The target was toxin YoeB from Candidatus Roizmanbacteria: MSKIVIDYSPKFIRERKKFVKKNRERFETYGKTVKLFIQNPYHPGLNLEKLEKSLYWSIRLNESDRIFFIWTSSISVLFVDIGEHDKYKKY

The starting design was a 75-residue minibinder: NVFDYDVNSDKDEEDTEEELEKVMKKSRKILEEYLETGDAKKAKKKLEKLMKKAKKEGKLGQWLIAQEFYFYIIQ

The predicted pose of the binder on its target:
């Protein structure tokens, strides 16, 4: 199984820093989630979801927070946003 | 410990867009070289250097970029 190559949008880079800054729990959860995603994006704990009528996908960081992304090939993605699940309204 | 970052630190310098783009480009190139050559040791060393610099300067955004490329390589 090929490891997933991840690229990052400028928005994601800013939102990720904001998401983990001053929050050790989020920092550790983020790292664990990305490690799992690289190895198996279909792992049940990630709750991989394609958003309705959209090219965007999401994975679950915890009950309230998500990472939003698009597939750029069968083994690569672009992370575009991170934060609370209600952000899905933008994607 | 270069592989950890105190996200609660008061030393938190602003990452400029130019700095983030530069670290992103460097990290992508390091990953591309690793994928072409298979030389994990060389790639890890280069990314560790970027992480150490970012940590010393309190640049969490830059550290996160380099760390995630490093994380891919060590998996």
């Amino acid at each position: 199984m090929s490891k997933i190559v991840i690229d990052y949008s400028p928005k994601f880079i800013r939102e990720r820093k904001k998401f983990v800054k001053k929050n050790r729990e989020r920092f550790e959860t983020y790292g664990k989630t990305v490690k799992l995603f690289i190895q198996n994006p279909y792992h049940p704990g990630l709750n991989l979801e394609k958003l309705e009528k959209s090219l965007y996908w999401s994975i679950r960081l915890n009950e309230s927070d998500r990472i939003f992304f698009i597939w750029t090939s069968s083994i690569s993605v672009l992370f575009v946003d991170i934060g609370e699940h209600d952000k899905y309204k933008k994607y | 410990n270069v592989f950890d970052y105190d996200v609660n630190s008061d030393k938190d310098e602003e990452d400029t867009e130019e700095e983030l783009e530069k670290v992103m480009k460097k990290s992508r190139k390091i990953l591309e070289e690793y994928l072409e050559t298979g030389d994990a040791k060389k790639a890890k060393k280069k990314l560790e250097k970027l992480m150490k610099k970012a940590k010393k300067e309190g640049k969490l955004g830059q550290w996160l970029i380099a760390q995630e490329f490093y994380f891919y390589i060590i998996q």

The site combined an exposed hydrophobic surface on the target (Val5, Tyr8, Ile13, Phe27, Tyr30 and Ile38) with a basic stretch running from Arg14 to Arg24. The binder laid its first and third helices on the hydrophobic surface and its acidic N-terminal loop along the basic stretch. All structures and binding outcomes described here are computational predictions, and none was measured in an assay. Each variant was built on, and compared with, the best design so far, called the template.

The first variant, M24I/K44M, was predicted to strengthen binding and became the template. In the binder's first helix, Ile24 rested on target Tyr8 as methionine had, while position 44 stayed clear of the target. The binder's loop also shifted, bringing its Tyr5 onto target Phe27. A stiffer, branched side chain may have suited the Tyr8 contact, although neither swap was tested alone.

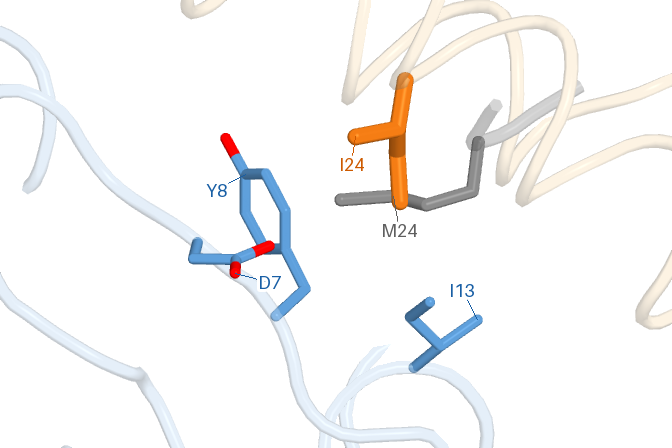
M24I beside target Asp7, Tyr8 and Ile13, with the old side chain in gray, the new one in orange and the target's residues in blue. The close-ups each come from a single predicted structure, whose polar contacts are dashed; the text follows the consensus of the predictions, so the two can differ.

Y5E was predicted to bind much more weakly. Tyr5, in the binder's loop, had lain against target Phe27 and hydrogen-bonded to Arg24 through its backbone. Glutamate formed a salt bridge with Arg24 instead, but binder Asp4 lost its own, and binder Val7 lost its backbone hydrogen bonds to target Lys21 and Lys22. The aromatic ring probably helped to seat the whole loop, which a new charge pair could not do.

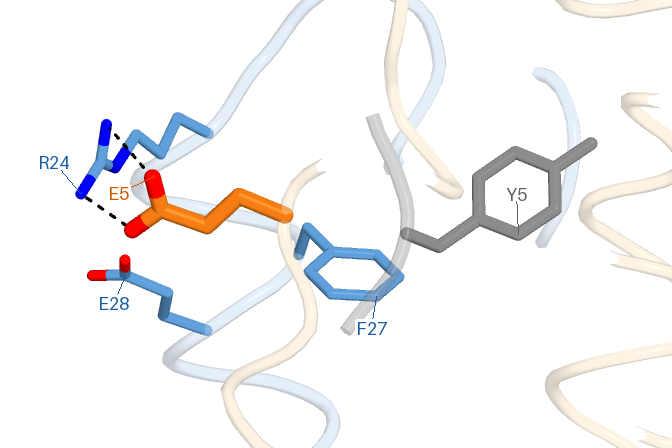
Y5E with target Arg24, Phe27 and Glu28.

With L20I, computed binding went up, and the swap was carried forward. Both side chains at this position in the first helix packed against target Ile13, and the only new contact was a backbone hydrogen bond from binder Gly61 to target Arg16. Since leucine and isoleucine differ in branching but not in size, the gain plausibly came from a better fit.

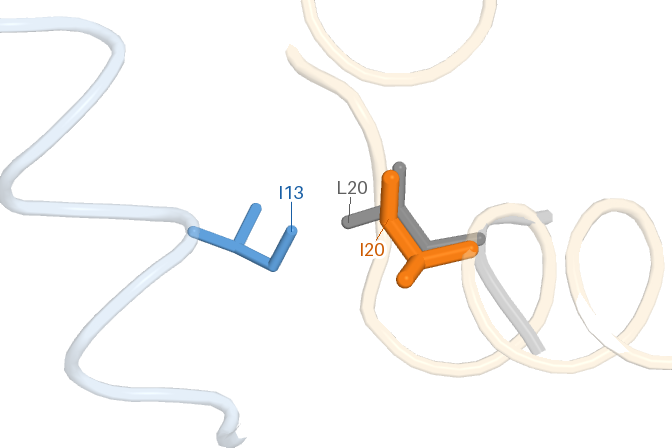
L20I next to target Ile13.

E68L/F69M left predicted binding about the same, so the template stood. Glu68, in the binder's third helix, had hydrogen-bonded to target Tyr8 and Tyr30 and formed a salt bridge with Arg16. Leucine gave up these bonds and packed on target Ile6, Tyr8 and Val34. Binder Phe69 had only grazed the target, and methionine made no lasting contact. Hydrophobic packing may have roughly offset the lost polar bonds.

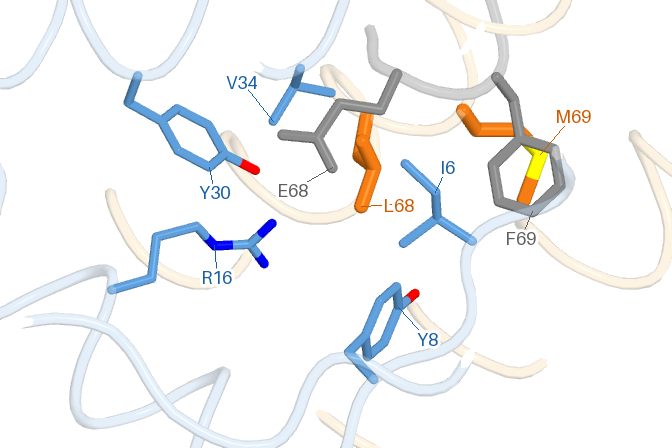
E68L/F69M among target Ile6, Tyr8, Arg16, Tyr30 and Val34.

V7L/R28K came out behind in the prediction. Leucine in the binder's loop kept valine's packing on target Arg24 and Phe27, but lost the backbone hydrogen bonds to Lys21 and Lys22. In the first helix, Lys28 formed a salt bridge with target Asp7, which arginine had only brushed. The longer leucine may have pushed the loop out of place, though the cost could not be assigned to one swap.

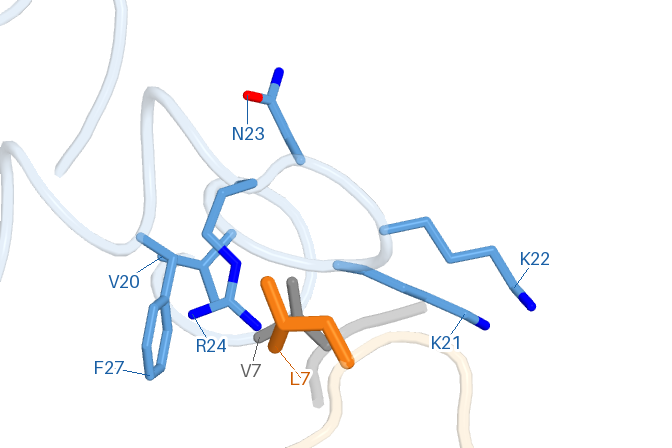
V7L alongside target Val20 to Arg24 and Phe27.

Predicted binding was far weaker for L31F. Leu31, in the binder's first helix, had packed on Val5 in a strand of the target, whereas phenylalanine found no steady partner. Binder Ile24 also came away from target Tyr8. Binder Tyr72 gained hydrogen bonds to the strand's backbone, but the ring at position 31 seemed a poor fit for the space that leucine had filled.

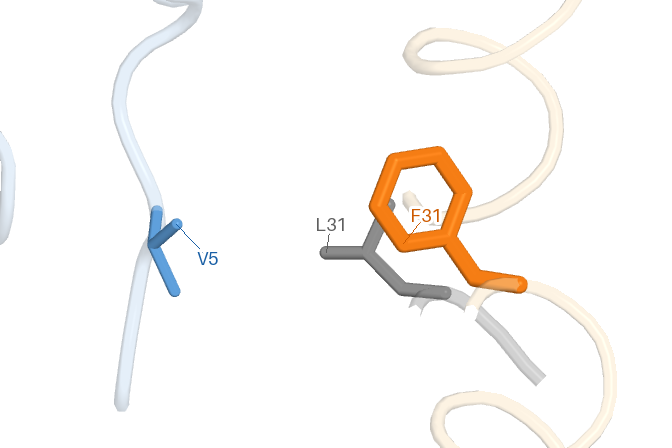
L31F near target Val5.

G61A made little difference to computed binding and was not kept. Gly61, in the binder's third helix, had made a backbone hydrogen bond to target Arg16, while alanine only skimmed Ile13 and Arg16. There was evidently room for a methyl group, and the hydrogen bond appeared to matter little.

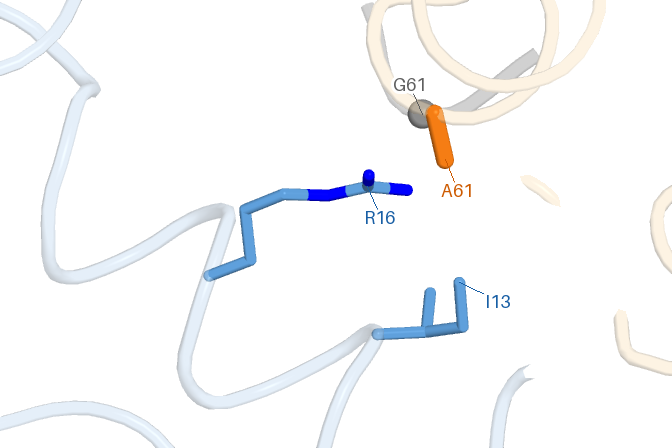
G61A with target Ile13 and Arg16.

V7L/E14N was predicted to weaken binding. Binder Leu7 again kept its packing on target Arg24 and Phe27 while losing the backbone bonds to Lys21 and Lys22. Further along the loop, Asn14 hydrogen-bonded to target Lys17, which glutamate had hardly reached. The same disturbance with a different partner swap pointed to Leu7 as the likely cause, without isolating it.

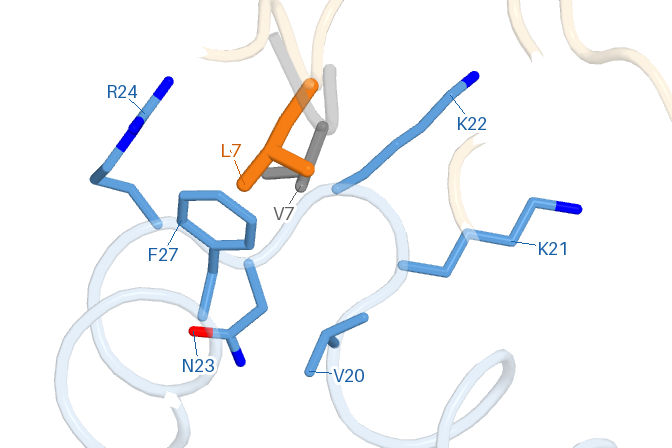
V7L with target Lys21, Lys22, Arg24 and Phe27.

Computed binding went down with R28A/Q75E. Binder Arg28 had lightly touched target Ile6 and Asp7, and alanine did not reach them. At the binder's C-terminus, Gln75 had been in slight contact with target Lys35 and Gln39, and glutamate only with Gln39. These small changes did not clearly explain the result.

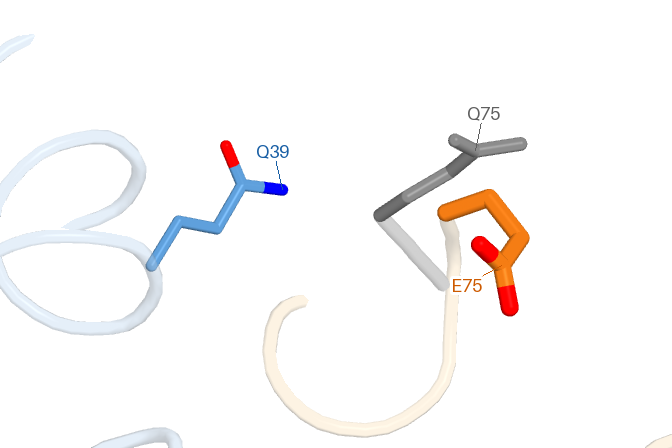
Q75E beside target Gln39.

D15E/E68D was predicted to bind more tightly and became the new template. In the binder's loop, the longer Glu15 formed a salt bridge with target Lys17, which aspartate had scarcely touched. Asp68 kept the hydrogen bonds to target Tyr8 and Tyr30 and the salt bridge with Arg16 on a shorter side chain. That may have let the third helix settle closer, since binder Leu60 gained packing on target Lys17 and Val20, and binder Leu64 on Phe27. Either swap, or both, could have supplied the gain.

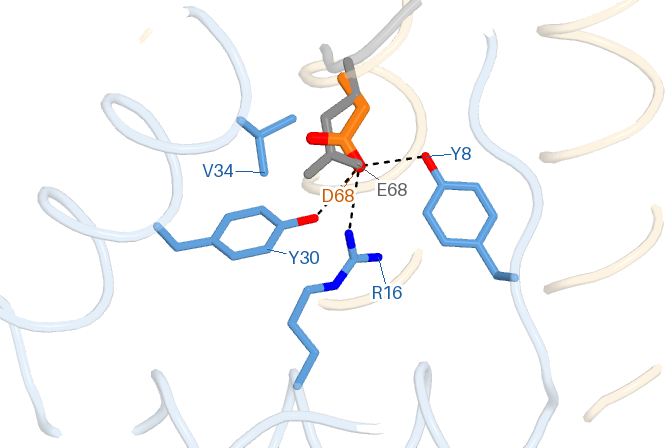
E68D among target Tyr8, Arg16, Tyr30 and Val34.

D68F/F69E came out far behind in the prediction. Binder Phe68 packed on target Arg16, Phe27 and Tyr30 but could make none of aspartate's polar bonds, and binder Glu69 remained at the fringe of target Tyr8. The binder's loop also lost contacts. Because leucine at 68 had been tolerated, the missing bonds were unlikely to be the whole explanation. The bulk of the ring, or a new charge beside a hydrophobic surface, may have been responsible.

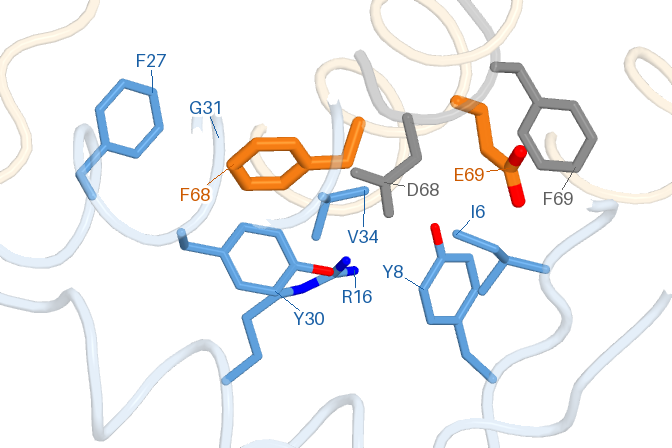
D68F/F69E with target Tyr8, Arg16, Phe27 and Tyr30.

For F71L/Q75A, predicted binding was essentially unchanged, and the template was retained. Leu71, in the third helix, kept phenylalanine's contact with target Gly31 but exchanged Lys35 for Val34. Binder Ala75 lost glutamine's hydrogen bond to the backbone of target Lys35, kept its own backbone bond to Lys3, and packed on Ile38 and Gln39. This end of the binder seemed able to sit in more than one way.

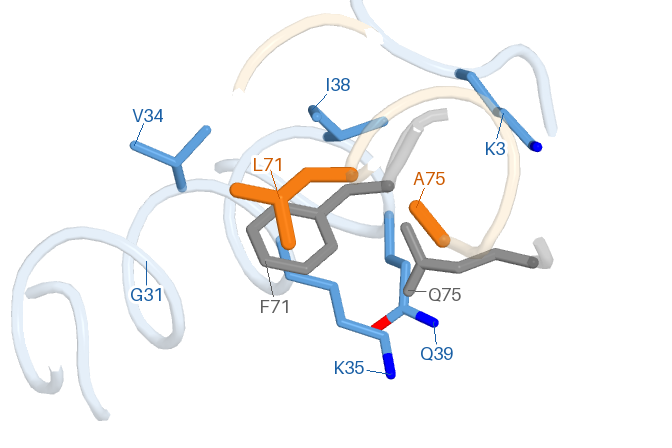
F71L/Q75A with target Lys3, Gly31, Val34, Lys35, Ile38 and Gln39.

E17M/I24L came out level in the prediction and was set aside. In the first helix, Met17 packed on target Pro10 and Ile13, where glutamate had made only glancing contact with Pro10 and Arg14. Binder Leu24 met target Tyr8 just as isoleucine had. The added hydrophobic contact brought no net benefit, though opposing effects of the swaps could not be excluded.

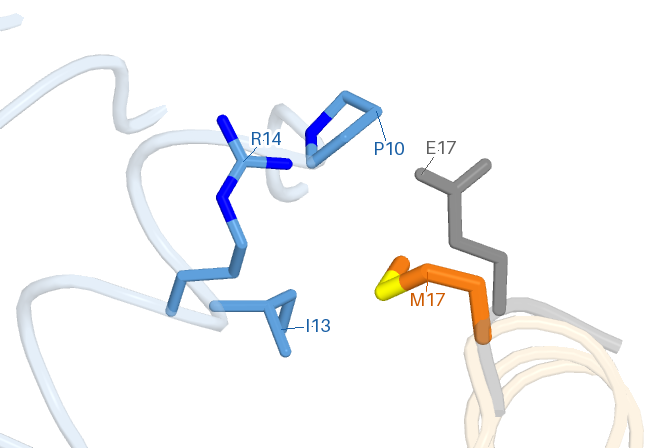
E17M near target Pro10, Ile13 and Arg14.

D4N/G61S likewise had no clear effect on computed binding. In the binder's loop, Asp4 had been marginally in touch with target Arg24, and asparagine made no steady contact. Binder Ser61 lost glycine's bond to target Arg16, again suggesting that any small residue could serve there. The loop lost backbone bonds to target Lys22, perhaps offset by a new salt bridge between binder Asp6 and target Arg24.

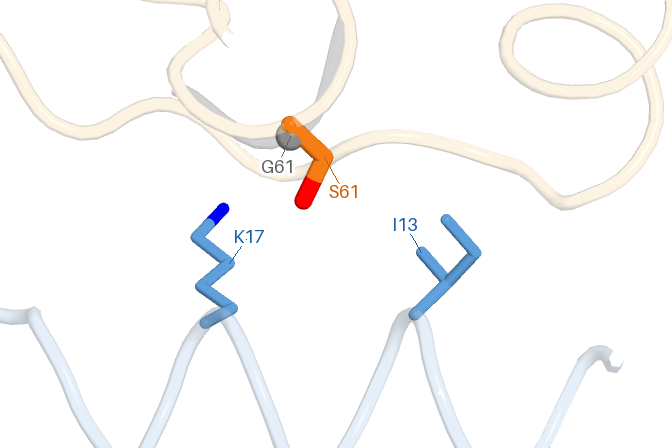
G61S with target Ile13 and Lys17.

D4Q/I65Y was predicted to weaken binding sharply. Binder Gln4, like asparagine, stayed off the target. Ile65, in the third helix, had packed on target Tyr8 and Ile13, and tyrosine extended to Arg16 as well. The loop lost backbone bonds and a salt bridge to target Lys22. Since removing the charge at position 4 had just been tolerated, crowding by Tyr65 was the more likely cause.

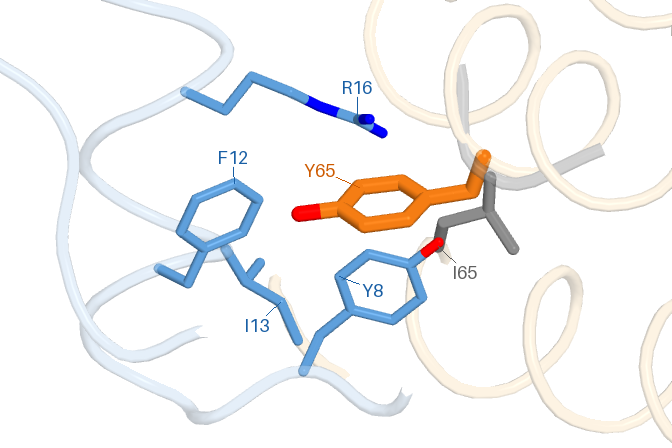
I65Y among target Tyr8, Phe12, Ile13 and Arg16.

Predicted binding was weaker with I20Y/L64S. Binder Tyr20 still packed on target Ile13, but Ser64 in the third helix replaced leucine's packing on target Arg16, Phe27 and Tyr30 with a hydrogen bond to Arg16. The lost hydrophobic cover was a plausible cause, although a large ring at the shape-sensitive position 20 could also have contributed.

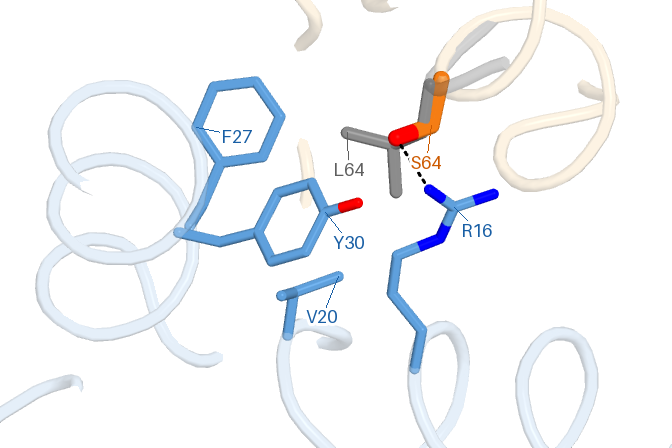
L64S with target Arg16, Val20, Phe27 and Tyr30.

E17Q/L31F was predicted to bind more weakly. Binder Gln17 made firmer contact with target Pro10 than glutamate had, but binder Phe31 again failed to take over leucine's packing on target Val5, and binder Arg28 left Val5 too. This agreed with the result for L31F alone and suggested that the ring was once more the problem.

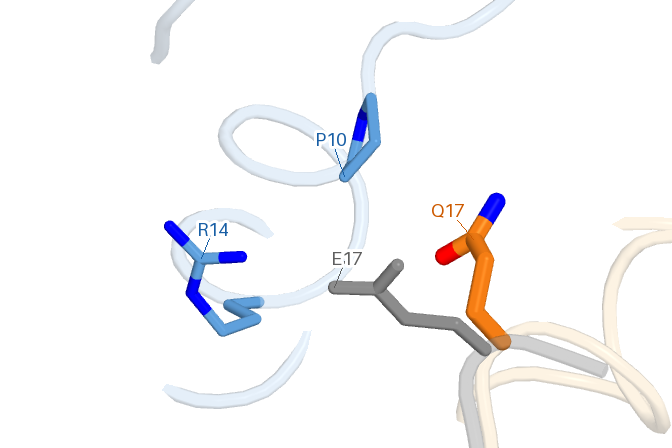
E17Q near target Pro10 and Arg14.

The best design overall was therefore the template carrying D15E/L20I/M24I/K44M/E68D. It was predicted to bind much more tightly than the starting design, with a confidently modelled interface.

Its sequence was: NVFDYDVNSDKDEEETEEEIEKVIKKSRKILEEYLETGDAKKAMKKLEKLMKKAKKEGKLGQWLIAQDFYFYIIQ

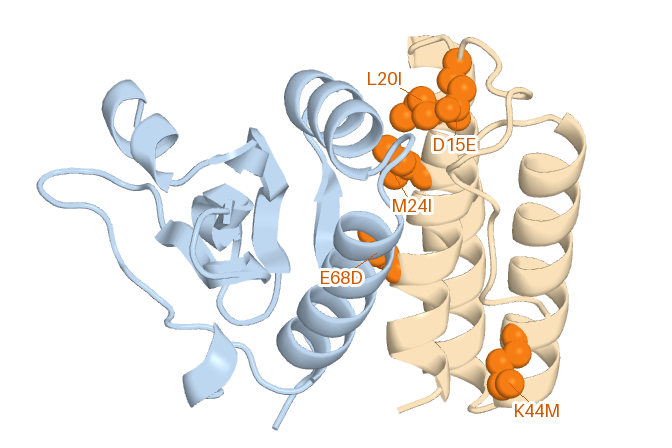
The final complex, with the target in pale blue, the binder in pale orange and the side chains that differ from the start as orange spheres.

Taken together, the predictions favored medium-sized aliphatic side chains on the target's hydrophobic surface: binder Ile20 against target Ile13, Ile24 against Tyr8, Leu31 against Val5, Ile65 against Tyr8 and Ile13, and Leu64 against Phe27 and Tyr30. Binder position 68 was well served by a short acid reaching target Tyr8, Tyr30 and Arg16, although a variant with leucine there was tolerated. Along the target's basic stretch, the predictions favored a loop with an aromatic residue at 5, valine at 7 and acids such as Glu15 facing the lysines. Binder Leu60, Trp63 and Tyr72 also carried contacts but were never varied, while positions 4, 61 and 71 accepted modest changes.

The swaps to avoid, on this computed evidence, were glutamate at binder position 5 and phenylalanine at 31, each costly on its own. Aromatic rings at 20, 65 and 68, leucine at 7 and serine at 64 were also disfavored, though only in paired swaps. A new salt bridge or a larger side chain was no guarantee of stronger predicted binding, and the predictions favored side chains that fitted the available space and left the loop seated on the target.